Researcher: The target is an actinomycete meso-butanediol dehydrogenase/(S,S)-butanediol dehydrogenase/diacetyl reductase: MTKTDGDVFGRLDGRVVLVTGAASGIGAASVRLFRAVGAEVVGVDLVAGEGIVQADVSDPAQVAEVVDAVASRHGRLDVVHGNAGVNVPGRPHSLTDADYRKVMGVCCDANFYLVRSAVGHMRAHGGVFVFTSSMCGVAATPRSPVYNMAKHALIGLAQSVAVDYGAQGIRAVALVTGPTHTGMVDELWPPGPLRDSLAATTSAGRLAAPEEQARAAVFAALPGSSFLTGCALTVDGGATAGWNEMARTMLTLKAV

The starting design is a 91-residue minibinder: GLEDEFIDFIKEVRKLVKEFLKRLEATDDVEELRELLREVVEELDEALESRMEKYKDKSPEERERIRKIYEAIIVAVLSRYSRIFYFLIIN

Computed backbone of the complex, before any changes:
């Protein structure tokens, strides 16, 4: 990333960043983009890989071990991007207790474990938590009740971290992400009118690239964002702003 | 005429979507839902291409314009239901 005149947000040179769910999607983009602003980045995922520590973030002992190891090895910990997530689609009457615990464990509990384990490493110099929430954290999508619950909870966690640790320079931001282009989109929605109807749900008329969500995570963590805390930062391309698909349909029909 | 063809296509797409929604309501199984989506995509593609066969003798420019109208019809009918499928793309 090239330095620009008026570097108003700063960089993360010499800072240490931990990213969960780092093997794919937004997490992989987050690893790359935090490195692009000068950070040392450790990725965590169930899937092993170069530069990735294999861990189950729904296990509080594994989270504590990874966090302490990163802080010990690098001498500090400055940013935690809690990004690991999973959904088990279904309606409440069809979901099992195991489904419930799986989604809550990864999407919600894991982020609490990250906070609990990491704040002690940040109290002397400050730090930032970024939680990948979702538009499902402020509204509900069908067939995702536990996911909706977990993503709503992350906004409360960001507020709690800000209230409890703000005086120590510790910030927390929940990202309200929108529909994001993954390999699943290509598999289920090949180019054509059906994909166009999905894209019409955003004001931008498209899905986000994973990098667009990851840039918001980096933005929230940069020194220039020093007063951004205890809040939900919406990065959904306008998906929750209003009746985008109705407006987009009218524009499409007018053009033909 | 073209208007009658477009009206008939609207009816066809609405029928396909209605049947799809019935099948969607009948299951919470993720793999069945994914297969159902693949099937409806194929059915919509087939319906569009079947209509386009009627215009083989038209200029490339006219065929593209007609195709865009058929595609816009699909988008218009589907737009009210697009958010139902967000759960299949949630990370």

Where does it sit?

Modeller: Its second and third helices cover a hydrophobic patch around the target's L188, W189, L194 and L198. The end of its first helix and the following loop meet the target's R91 and R143, and its tail approaches the target's Y147. All structures and effects on binding here are computed, not measured in an experiment.

Researcher: What happens with L33E, R34V, I69M and F87E together?

Modeller: This candidate is less likely to bind, by the model, and has no reliable pose. The binder's F87 lay against the target's P89 and R143, R34 against M184 and L188, and I69 against V256, while L33 only grazed R143. Replacing a contacting ring with a charge may be costly, but the edits cannot be separated.

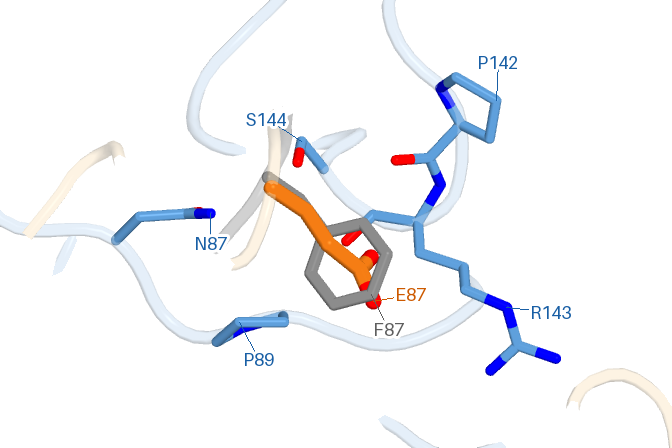
F87E is shown near the target's P89, P142 and R143, with the old side chain gray, the new one orange and target residues blue. Each close-up shows one of several predicted models, with close polar atoms joined by dashes; the discussion ignores those that don't recur across predictions.

Researcher: And R83L alone, in the third helix?

Modeller: Predicted affinity is about the same, so the start remains the current lead. Arginine formed a salt bridge with the target's E245 and hydrogen bonds to the backbone of T201 and A239. Leucine instead rests against P179 and T201, and the pose shifts, costing the binder's D28 its salt bridge to the target's R91. New nonpolar contact may offset the polar losses.

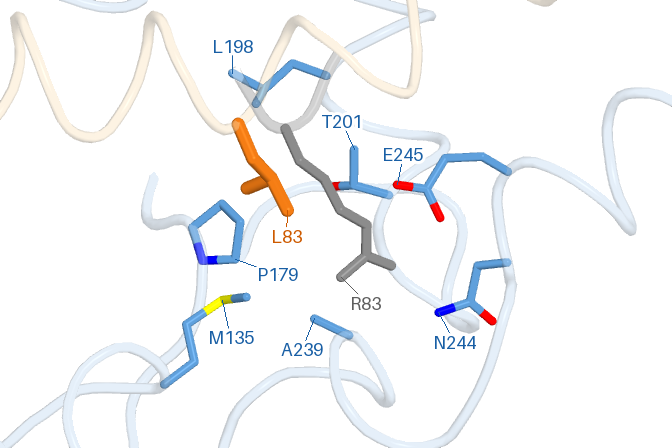
R83L is shown with the target's P179, T201, A239 and E245.

Researcher: What about R83I with I89M?

Modeller: Again, no real change in affinity is expected. Isoleucine at 83 meets the target's M135, P179 and T201. Methionine at 89 keeps W189 but trades P179, V185 and L198 for M184 and L188. The pose moves here too, and both positions appear to accept other greasy side chains.

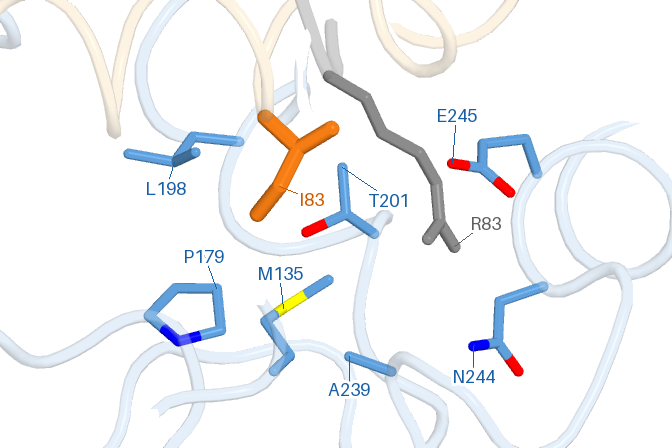
R83I is shown with the target's M135, P179, T201 and E245.

Researcher: How do L33Q, I74V and I89V fare?

Modeller: They are expected to reduce affinity, and the binder cannot be placed with confidence. Its I74 touched the target's P193, and I89 sat among P179, V185, W189 and L198. Valine might underfill that pocket, though polar glutamine at 33 could also be responsible.

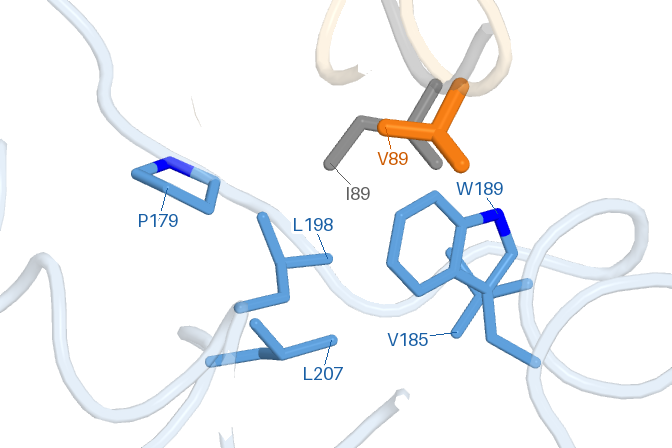
I89V is shown among the target's P179, V185, W189 and L198.

Researcher: And I89L with I90V, at the binder's far end?

Modeller: The modelled chance of binding hardly moves. Leucine at 89 retains the target's P179, W189 and L198, losing V185. The shorter valine at 90 lets go of the target's Y147 and only brushes its N87, so some loosening of the tail seems tolerable.

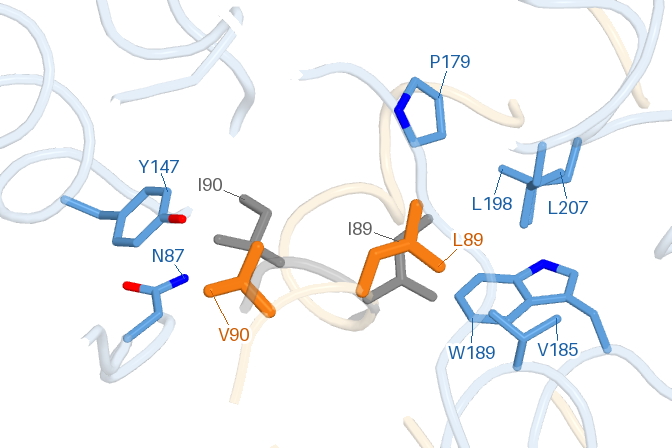
I89L and I90V are shown with the target's N87, Y147, P179, W189 and L198.

Researcher: What does Y86H do, in the third helix?

Modeller: It leaves the binder less likely to bind, by the model, with no dependable pose. Tyrosine nestled among the target's M135, T141, P179, L198 and T201, and hydrogen-bonded to T201. Histidine is shorter and more polar, so it probably cannot both fill that space and reach the threonine.

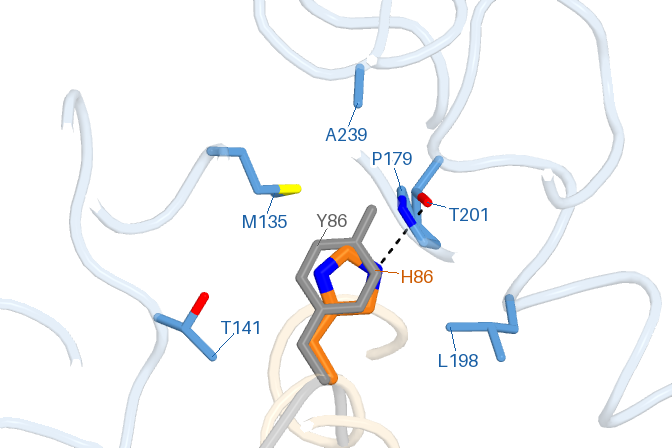
Y86H is shown among the target's M135, T141, P179, L198 and T201.

Researcher: What about I74V by itself?

Modeller: Expected affinity stays about level. Valine touches the target's P193 just as isoleucine did, and the binder's V75 picks up D196. That suggests the earlier loss came from L33Q, I89V or the combination.

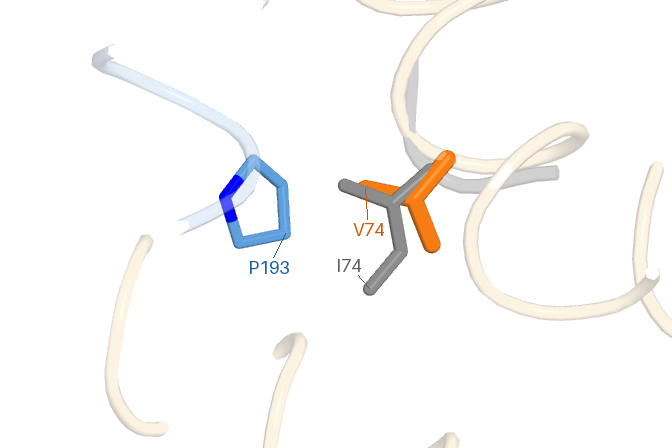
I74V is shown beside the target's P193.

Researcher: Next come L37M, E71D and I84Y.

Modeller: These are expected to enhance affinity, and the candidate becomes the current lead. Isoleucine at 84 scarcely reached the target's P142, whereas tyrosine lies against P142 and R143 and hydrogen-bonds to R143. Methionine at 37 keeps W189 but eases off L188, and aspartate at 71 keeps P193. The ring with a polar tip is a plausible source of the gain, though it is not isolated.

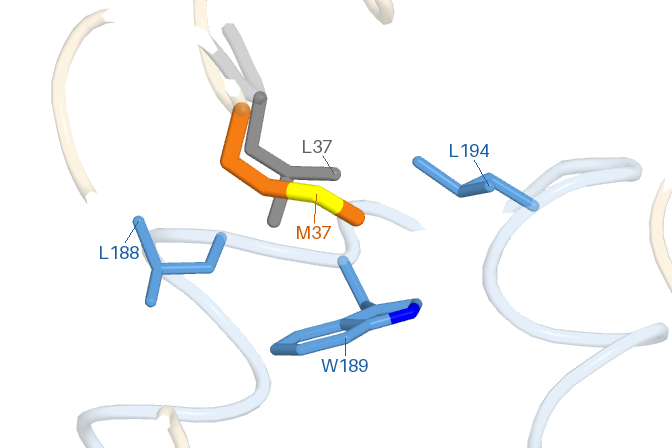
L37M is shown with the target's L188, W189 and L194.

Researcher: On that lead, what do V41A and F87N do?

Modeller: By the model, binding becomes less likely. Alanine at 41 withdraws from the target's P190 and nearly from L194. Asparagine at 87 replaces the ring's contact with P89 and R143 by hydrogen bonds to the target's N87 and the backbone of P142 and R143. The binder's Y86 also loses its hold on T201. The new polar bonds apparently do not repay what is lost.

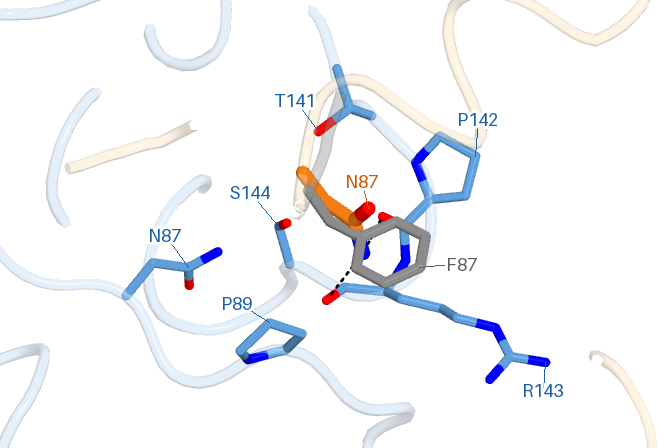
F87N is shown with the target's N87, P89, P142 and R143.

Researcher: And L24V, L78M, S79V and N91H?

Modeller: This set is more likely to bind, by the model, and takes over as the current lead. Serine at 79 touched the target's E245, and valine adds S197, perhaps filling the gap better. Methionine at 78 keeps L194 but releases S197. Position 24 still bonds to R143 through its backbone, and the binder's last residue still only skims the target. No single edit can take the credit.

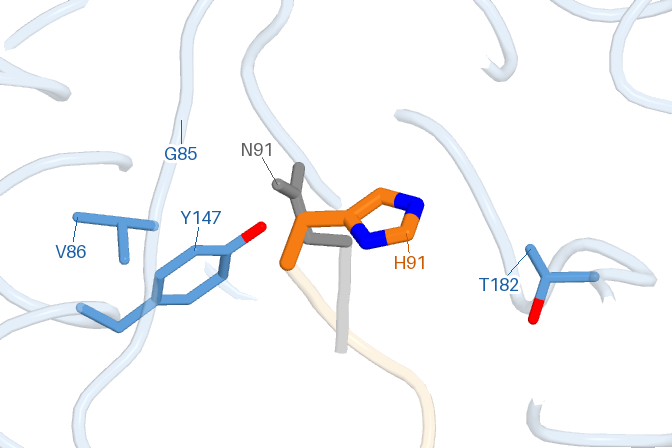
N91H is shown near the target's G85, V86, Y147 and T182.

Researcher: What follows from E25Q, L44F, A76S and Y84W?

Modeller: A drop in affinity is expected. Neutral glutamine at 25 gives up the salt bridge and backbone hydrogen bond to the target's R91. Tryptophan at 84 still covers P142 and R143 but loses tyrosine's hydrogen bond. Positions 44 and 76 keep much the same contact with L194 and T249, so the lost bonds to the arginines are the likelier cause.

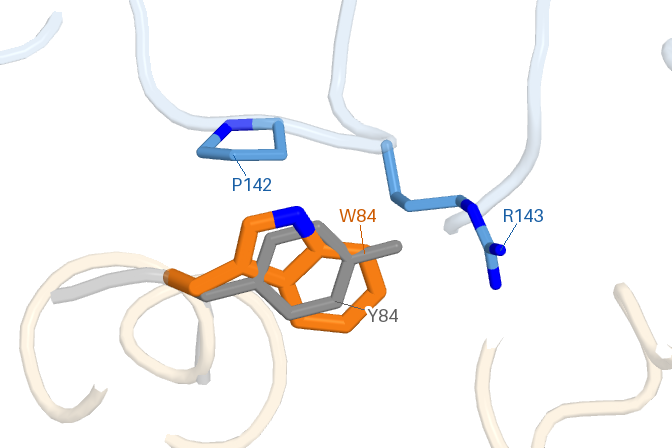
Y84W is shown beside the target's P142 and R143.

Researcher: What about V41A paired with H91Q?

Modeller: The pair is expected to enhance affinity and gives the new current lead. With glutamine at 91, a faint touch becomes a backbone hydrogen bond to the target's Y147, which may secure the tail. Alanine at 41 again loses P190. Since it is tolerated here, F87N looks the likelier culprit in the earlier pairing.

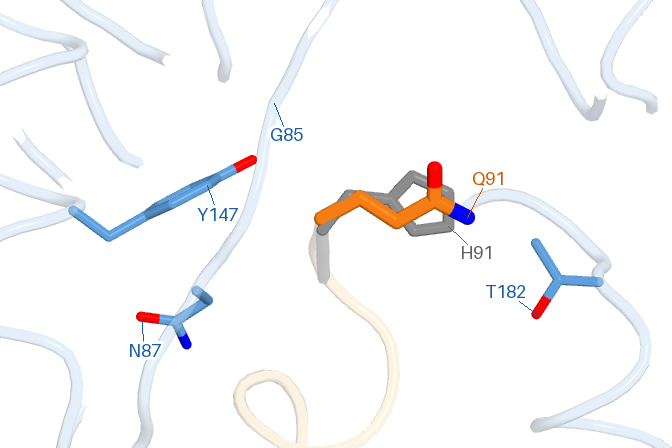
H91Q is shown with the target's G85, N87, Y147 and T182.

Researcher: And D28R, in the loop after the first helix?

Modeller: That candidate is far less likely to bind, by the model. Aspartate formed salt bridges with the target's R91 and R143 and a hydrogen bond with S94. Arginine loses these and pairs with the target's D99 instead. A positive charge beside those arginines is probably repelled, and the new bridge does not compensate.

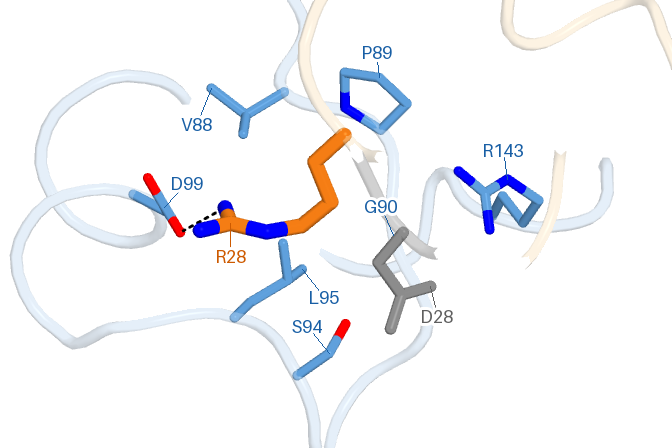
D28R is shown with the target's S94, D99 and R143.

Researcher: How does F20L fare, in the first helix?

Modeller: It is expected to enhance affinity, and this becomes the current lead. Neither side chain makes steady contact with the target. Elsewhere, the binder's D28 gains a hydrogen bond to the backbone of the target's R91 and A41 meets P190, while S82 and R83 lose bonds to the target's backbone. The helices may settle differently, but the contacts do not explain the gain.

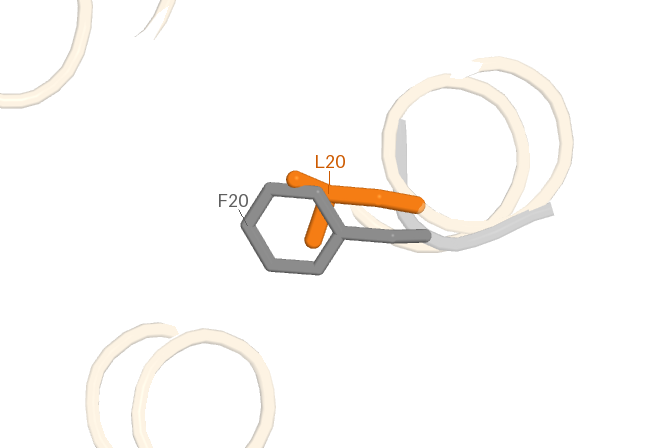
F20L is shown, with no target residue close enough to draw.

Researcher: What do I10F, L33F, L88F and I90A do?

Modeller: They are expected to reduce affinity sharply, and no trustworthy pose emerges. The binder's L88 leaned on the target's L188, and I90 on N87, T141 and Y147, while I10 and L33 had little or no contact. Alanine would remove most of the packing at 90, and the added rings might crowd the fold or interface. The cause remains uncertain.

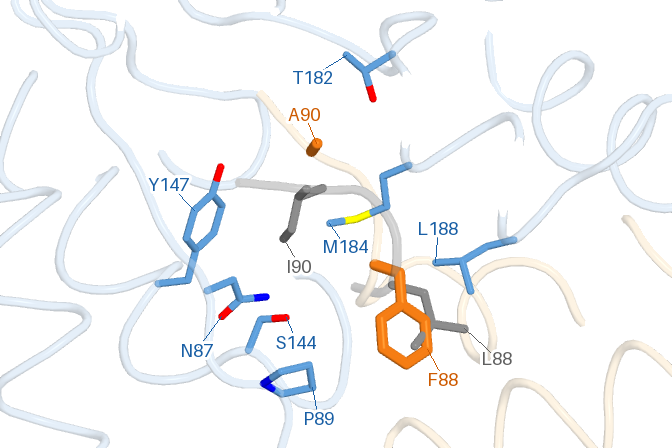
I90A and L88F are shown with the target's N87, Y147, M184 and L188.

Researcher: And V30K, F87N and Q91H?

Modeller: Binding is much less likely, by the model, and the binder's position is unresolved. Its V30 and F87 both covered the target's P89, with F87 also against P142 and R143, and Q91 bonded to Y147. Lysine and asparagine probably suit the nonpolar proline poorly, though the edits are not isolated.

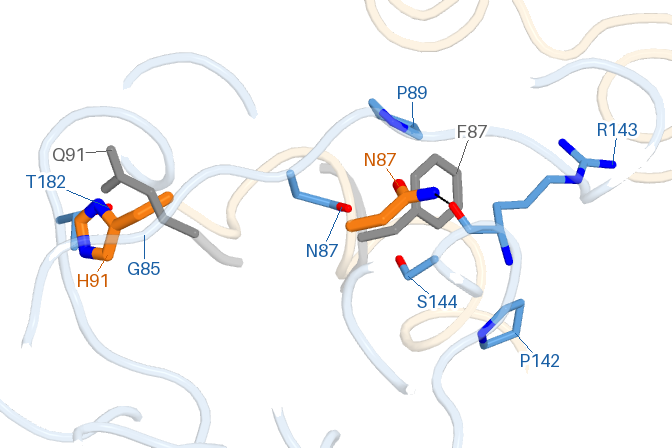
F87N and Q91H are shown with the target's N87, P89, P142 and R143.

Researcher: Which design is best overall?

Modeller: The lead carrying F20L, which has a confident predicted interface and is far more likely to bind than the start, by the model. It also carries L24V, L37M, V41A, E71D, L78M, S79V, I84Y and N91Q: GLEDEFIDFIKEVRKLVKELLKRVEATDDVEELRELMREVAEELDEALESRMEKYKDKSPEERERIRKIYDAIIVAVMVRYSRYFYFLIIQ

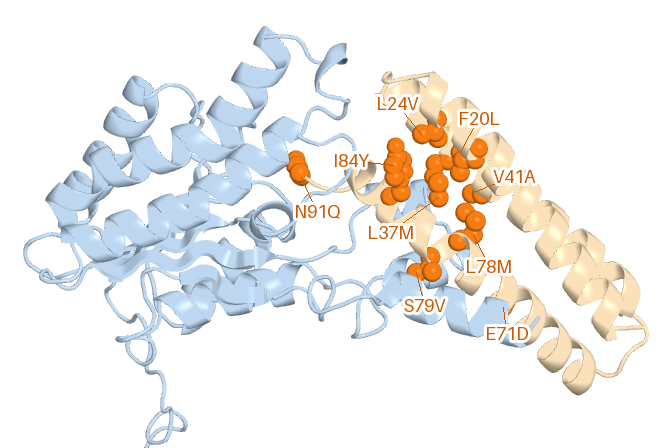
The final complex shows the target in pale blue, the binder in pale orange and side chains that differ from the start as orange spheres.

Researcher: What does this target want from a binder?

Modeller: The predictions favor an acid at binder position 28, facing the target's R91 and R143, and tyrosine at 86, filling the pocket by M135, P179 and L198 while bonding to T201. Edits made alone support both. Combined edits more tentatively favor glutamate at 25, tyrosine at 84, phenylalanine at 87 and glutamine at 91.

They also favor hydrophobic cover over the target's L188, W189, L194 and L198, supplied by binder positions including 37, 78, 85, 88 and 89. Isoleucine, leucine or methionine serves at 89, position 83 takes arginine, leucine or isoleucine, and 74 can shrink to valine. Away from the interface, leucine is preferred to phenylalanine at 20.

The predictions argue against arginine at 28 and histidine at 86. With less certainty, they also discourage polar residues at 87, lysine at 30, alanine at 90 and replacing the leucine at 33.